# Shaping a minibinder for a DUF6968 protein

The target is a DUF6968 domain-containing protein from Sorangium cellulosum, and the binder has 68 residues.

Target sequence: MDMHMSPRVLIRTLQMALGGSDVVCDIVVRIALPERDPVTGGDFRVLVEIGGFDEPYSRHVHGVDELQAFLAGCWLVPQILNALAPPGARLTWLGEDDLGFGASPAAAIPA

Starting binder: NLDYVTLKRVEHKGKTYYVVFIFTPKGIAYIYIYDSNGEFIEELSFSFEDEDKAYEEAEEKVEEYLDQ

Predicted complex (target, then binder):
């Protein structure tokens, strides 16, 4: 039905191991396509959703244009994960501690 | 309002900082402070009950830290 105009969401699944436990849980990061902020009409935003913790996280990240909002969303994910993860948790992607979200704060910084 | 200010540029005593505010559903606020080159300086945290007031408290904590 919306096959040509369907919203796109970029998804990365991470693994979380709690300290001292053999249990591994999936943490799913979803970053939506940028949109003009419908409330202000002035800047752009991306919805960042993170699932797999006790409560879901869902917040918009803003930028002066579509690309800046998207890059800021990507850059902020590790900081958000650090705030959400329980003490002693270890997050990995493809078995590595580098979660692959990029590290260019210059591109993420609002004007 | 809190969605809008997840990442903010802060001017303090002629220096520029970049500050990330994360307000978790469990009622803990995290503040991450970066210098003008984007290099990490410090993490602060506090408990909150009211998200609207928590943002004001977070800004005050940044000012207090930068005044040290």

The target site includes a helical stretch from Trp75 to Leu84, a strand from Tyr57 to His62, and residues from Pro105 to Ala111. All structures and binding outcomes here are computational predictions, not measurements.

Each candidate is compared with the parent, the best design so far. Changed residues belong to the binder, and the residues they touch belong to the target.

## 1. Tyr18Met

Q: The starting binder has no reliable pose on the target. What does Tyr18Met, in its second strand, do?

A: It scores about level with the parent and is dropped. The pose remains uncertain.

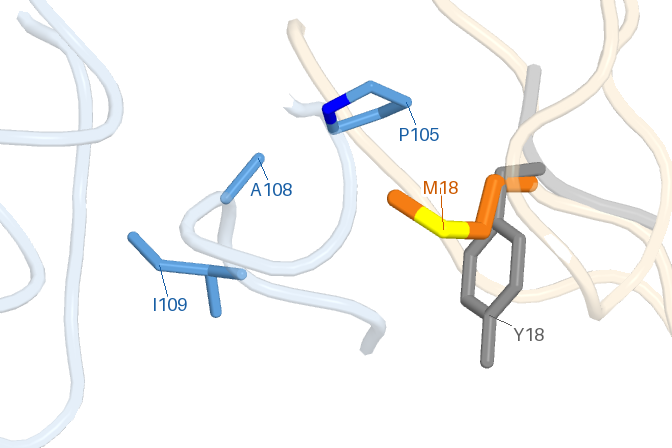
Tyr18Met near Pro105, Ala108 and Ile109, with the old side chain gray, the new one orange and target residues blue. These views use one predicted model apiece and draw its polar contacts as dashes; some don't hold up in repeat predictions, and the text doesn't count them.

## 2. Leu2Val and Val20Ala

Q: With no contacts yet established, what about Leu2Val in a loop and Val20Ala in the second strand?

A: The pair is predicted to improve binding and becomes the parent. A pose emerges, with Ala20 grazing Leu76 and Val2 making no consistent contact. A smaller residue 20 may let the strand approach the helix, though neither change is tested alone.

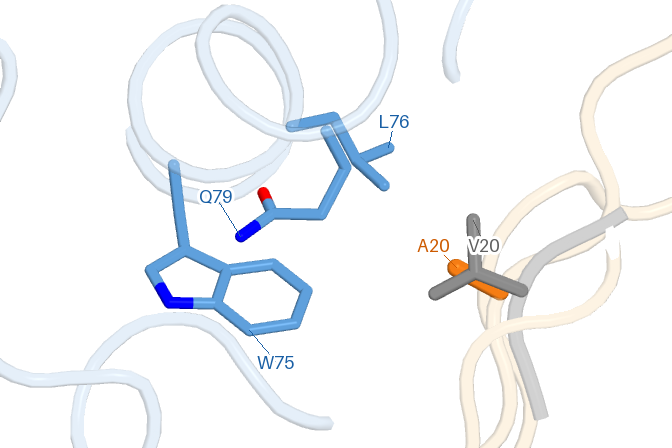
Val20Ala beside target Trp75, Leu76 and Gln79.

## 3. Ile22Met and Glu51His

Q: Binder Ile22 rests against Gln79, Ile80 and Ala83, while Glu51, in the binder's helix, forms a salt bridge with Arg59. How do Ile22Met and Glu51His fare?

A: They score far below the parent, with no dependable pose. Altered packing, the lost negative charge, or both could be responsible.

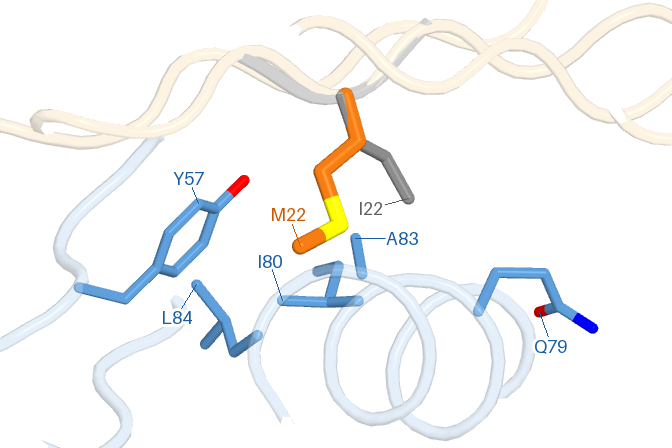
Ile22Met overlaid on the parent's pose, near target Gln79, Ile80 and Ala83.

## 4. Val2Asn and Tyr32Asn

Q: Binder Val2 has no regular partner. Tyr32, in the third strand, lies against Gln79 and hydrogen-bonds to Asn82 and the Ala83 backbone. What follows from Val2Asn and Tyr32Asn?

A: Predicted binding is about unchanged, so the parent stays. Asn32 only brushes Gln79, and binder Tyr34 loses its hydrogen bond to that residue. Meanwhile, Asn2 meets Arg59 and binder Leu7 reaches Ala72, perhaps offsetting the losses.

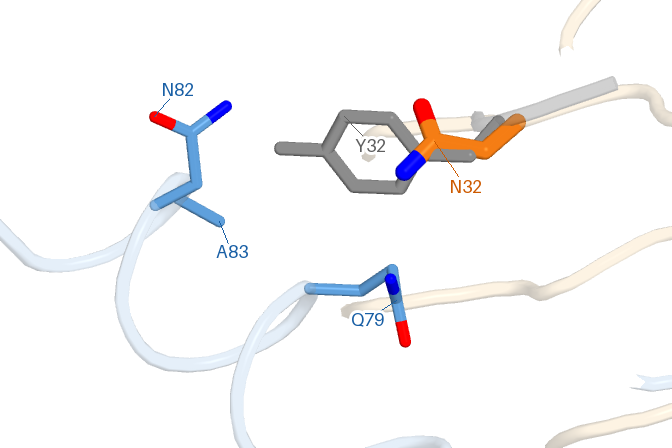
Tyr32Asn with target Gln79, Asn82 and Ala83.

## 5. Tyr34Val

Q: Also in the third strand, Tyr34 contacts Trp75 and Gln79, hydrogen-bonding to the latter. What does Tyr34Val do?

A: This candidate is expected to be a weaker binder, and its pose is unresolved. Valine lacks both the ring and the hydroxyl, which probably explains the drop.

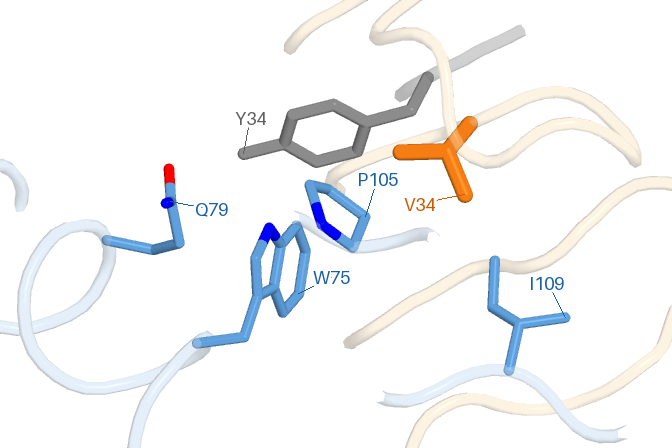
Tyr34Val near target Trp75 and Gln79.

## 6. Glu43Lys

Q: Glu43, in the fourth strand, just reaches Asn82. What happens when Glu43Lys reverses its charge?

A: The change is predicted to impair binding and is dropped. No clear pose remains, which such a slight contact does not explain.

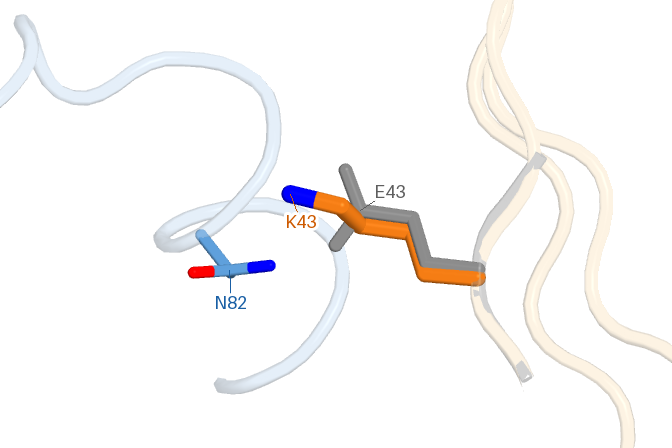
Glu43Lys overlaid on the parent's pose, beside target Asn82.

## 7. Val5Ala and Thr24Val

Q: Loop residue Val5 has no lasting contact, and Thr24, in the second strand, sits against Ala83 and Leu84. What about Val5Ala with Thr24Val?

A: The calculation favors the pair, and both carry forward. Ala5 makes a backbone-to-backbone hydrogen bond with His60, while Val24 keeps threonine's nonpolar neighbors. Pairing with the target strand may outweigh two lost contacts, binder Pro25 with Glu55 and binder Glu51 with Arg59.

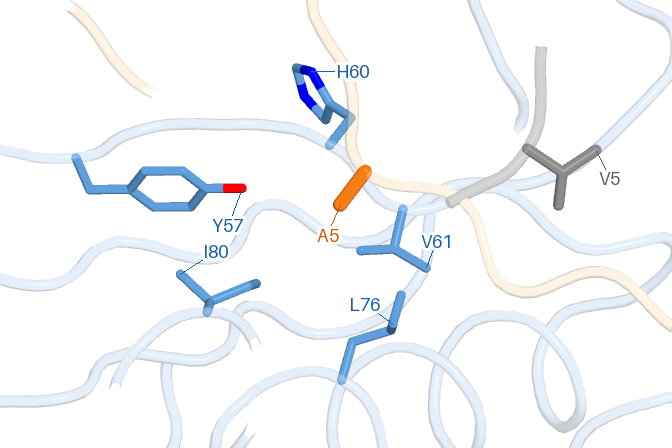
Val5Ala near target His60 and Val61, with the old binder overlaid on the new pose.

## 8. Ile22Tyr

Q: Binder Ile22 now lies against Gln79 and Ile80. How does Ile22Tyr fare?

A: It is predicted to bind far worse, with no trustworthy pose. The aromatic ring is probably a poor fit for this space against the helix.

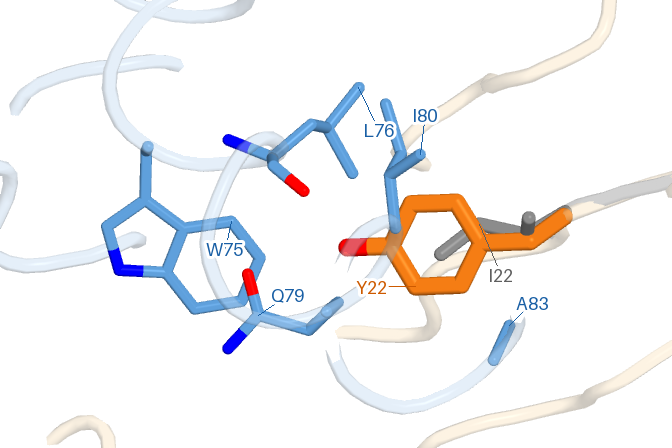
Ile22Tyr overlaid on the parent's pose, near target Gln79, Ile80 and Ala83.

## 9. Ala20Gln

Q: Binder Ala20 now contacts Gln79. What does Ala20Gln do?

A: It scores far below the parent and has no settled pose. A long polar side chain likely crowds a spot where the strand runs close to the helix.

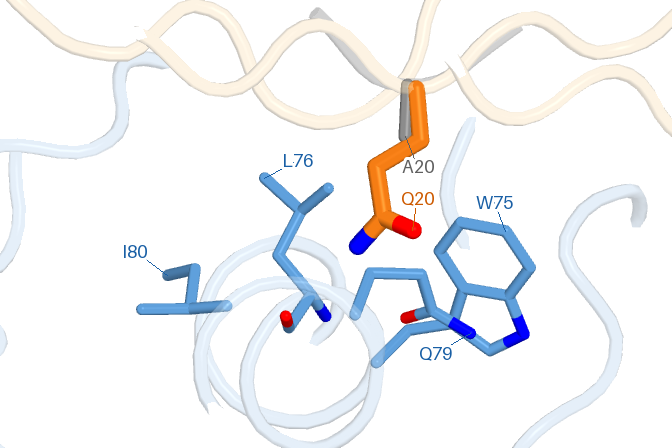
Ala20Gln overlaid on the parent's pose, among target Trp75, Leu76 and Gln79.

## 10. Glu43Lys

Q: Binder Glu43 still only grazes Asn82. How does Glu43Lys fare on the current parent?

A: It is expected to be a much stronger binder and becomes the parent. Lys43 hydrogen-bonds to Asn82, and binder Tyr32 gains a hydrogen bond to the Gln79 backbone. This candidate differs from candidate 6 only by Val5Ala and Thr24Val, which may position the binder so that lysine can donate its bond.

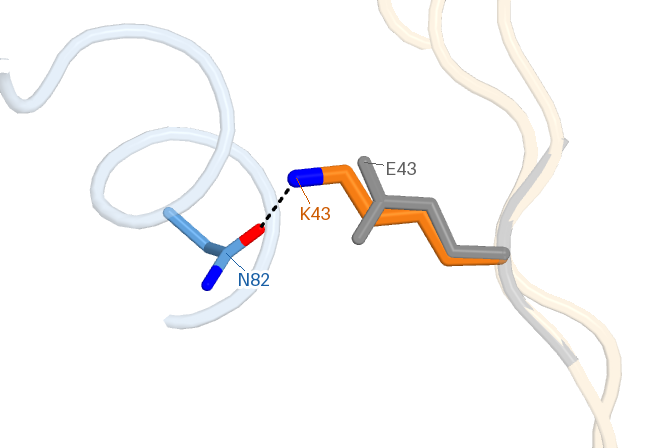
Glu43Lys beside target Asn82.

## 11. Leu7Ala and Val24Ala

Q: In the first strand, Leu7 touches Trp75, Leu76, Pro105 and Ile109, while binder Val24 meets Leu84. What comes of Leu7Ala and Val24Ala?

A: Together they are predicted to bind better, and both are kept. Ala7 retains all those partners but Pro105, and Ala24 skims Arg59 and Leu84. Binder Lys26 gains contact with Glu55, while Ile22 loses contact with Ala83. Less bulk may let the sheet settle more comfortably.

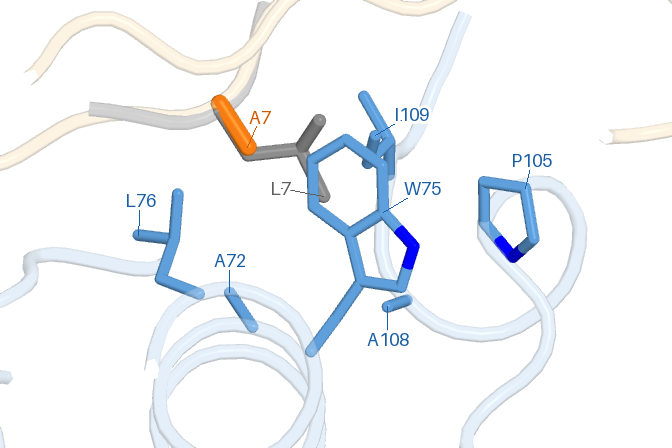
Leu7Ala among target Trp75, Leu76, Pro105 and Ile109.

## 12. Thr6Glu and Ile22Val

Q: First-strand Thr6 brushes Leu76, and binder Ile22 contacts Gln79 and Ile80. What about Thr6Glu with Ile22Val?

A: The calculation strongly disfavors them. Glu6 still brushes Leu76, and Val22 touches Gln79, Ile80 and Ala83, so the contacts leave the drop unexplained. A charge near leucine or looser packing at position 22 might contribute.

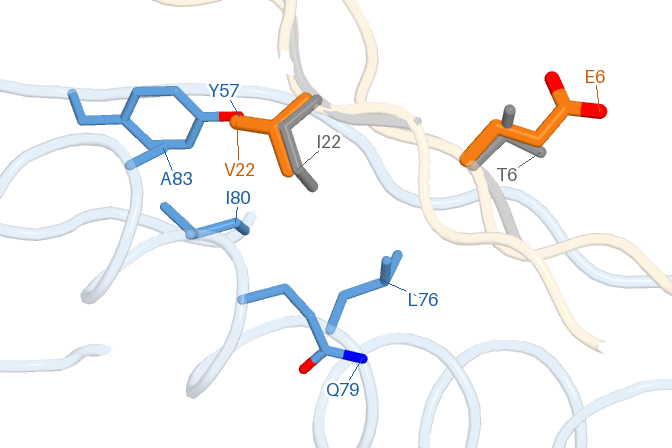
Thr6Glu and Ile22Val near target Leu76, Gln79, Ile80 and Ala83.

## 13. Ala7Arg and Arg9Ala

Q: Binder Ala7 nestles against Trp75, Leu76 and Ile109, and nearby Arg9 lies against Ala111. What do Ala7Arg and Arg9Ala do?

A: They are predicted to impair binding severely, leaving no clear pose. A large charged residue seems ill suited to that hydrophobic patch, but removing Arg9 may matter too.

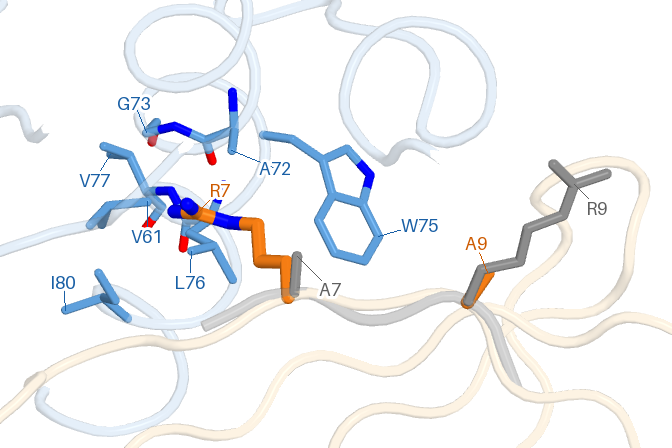
Ala7Arg and Arg9Ala overlaid on the parent's pose, with target Trp75 and Leu76.

## 14. Pro25Leu

Q: Loop residue Pro25 lightly touches Glu55, Pro56, Tyr57, Arg59 and Leu84. How does Pro25Leu fare?

A: It scores far below the parent. Leu25 presses against Arg59, and binder Val2 loses a backbone hydrogen bond to that arginine. Leucine may disturb Arg59, or the loop may need proline's rigidity.

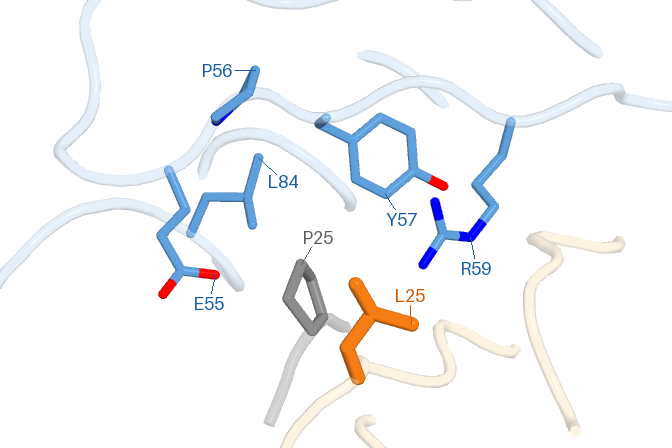
Pro25Leu near target Glu55, Tyr57, Arg59 and Leu84.

## 15. Tyr18Ile and Val19Ile

Q: Binder Tyr18 spans Trp75, Pro105, Ala106 and Ile109, while Val19 grazes Trp75. What follows from Tyr18Ile and Val19Ile?

A: A much weaker binder is expected, with no reliable pose. Isoleucine probably cannot cover the ring's broad patch, although Val19Ile may share the blame. Candidate 1 says little here, since its parent had no clear pose to lose.

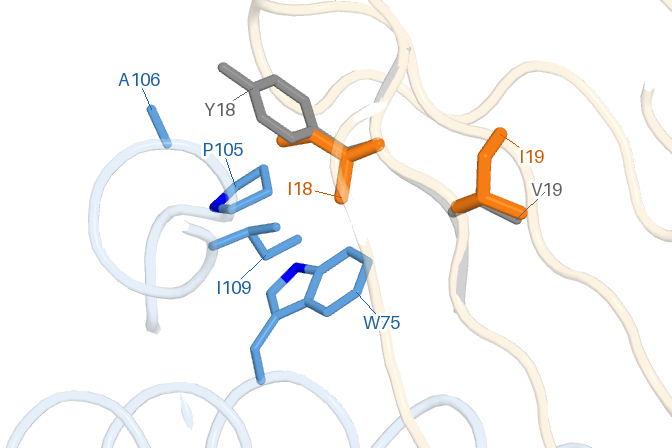
Tyr18Ile and Val19Ile overlaid on the parent's pose, near target Trp75, Pro105, Ala106 and Ile109.

## 16. Ala7Pro

Q: Binder Ala7 touches Trp75, Leu76 and Ile109. What does Ala7Pro do alone?

A: It is predicted to bind far worse, and the pose becomes uncertain. Proline lacks a backbone NH and likely distorts the first strand.

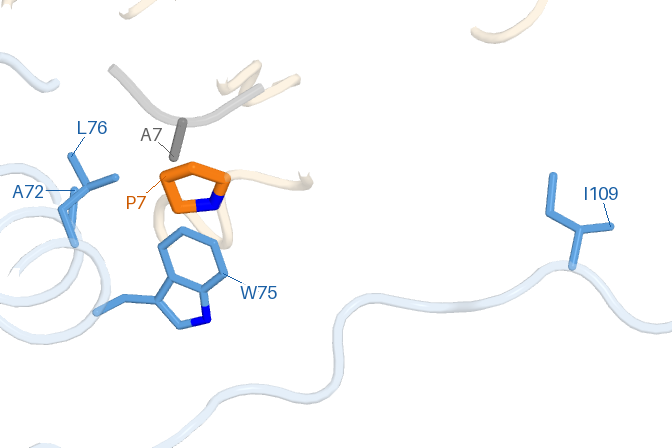
Ala7Pro beside target Trp75, Leu76 and Ile109.

## 17. Val2Ile and Ala5Pro

Q: Binder Val2 and Ala5 make backbone hydrogen bonds with Arg59 and His60, respectively. What about Val2Ile with Ala5Pro?

A: The pair is heavily disfavored by the calculation and yields no firm pose. Proline plausibly disrupts the pairing with His60, though its effect is not isolated.

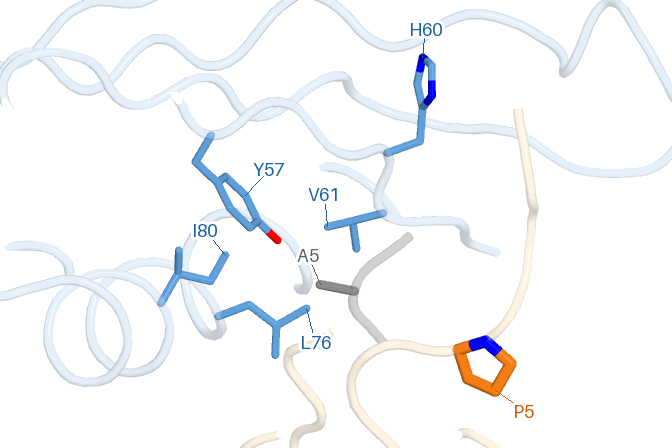
Ala5Pro overlaid on the parent's pose, near target His60 and Val61.

## 18. Ile22Ser

Q: Binder Ile22 rests on Gln79 and Ile80. How does Ile22Ser fare?

A: It scores far below the parent, without a dependable pose. Small, polar serine probably leaves Ile80 poorly covered. Alongside the other replacements, this suggests that both shape and hydrophobicity matter here.

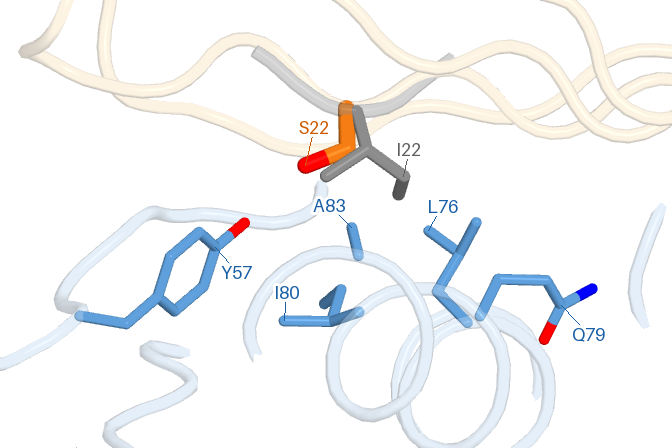
Ile22Ser overlaid on the parent's pose, near target Gln79, Ile80 and Ala83.

## What this target wants

Candidate 11 is the best overall, carrying Leu2Val, Val5Ala, Leu7Ala, Val20Ala, Thr24Ala and Glu43Lys. It has a confidently modelled interface and is predicted to bind far better than the start.

Final binder: NVDYATAKRVEHKGKTYYVAFIFAPKGIAYIYIYDSNGEFIEKLSFSFEDEDKAYEEAEEKVEEYLDQ

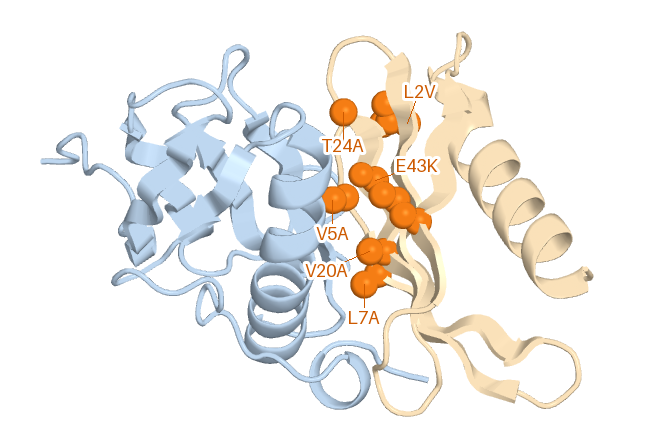
The final complex, with the target pale blue, the binder pale orange and side chains that differ from the start as orange spheres.

The predictions favor a binder sheet lying close against the target's helix, with alanine at binder positions 7, 20 and 24 and isoleucine at 22. Binder Tyr18 and Tyr34 supply rings against target Trp75. Tyr34, Tyr32 and Lys43 hydrogen-bond around target Gln79 and Asn82, although Tyr32 is replaceable in one early pair and Lys43 helps only in the later background.

At the edge, the calculations favor backbone bonds from binder positions 2 and 5 to target Arg59 and His60, with proline kept at binder position 25. They disfavor proline at 7, glutamine at 20, valine at 34, and tyrosine or serine at 22. On evidence from paired changes only, proline at 5, arginine at 7 and isoleucine at 18 also look best avoided.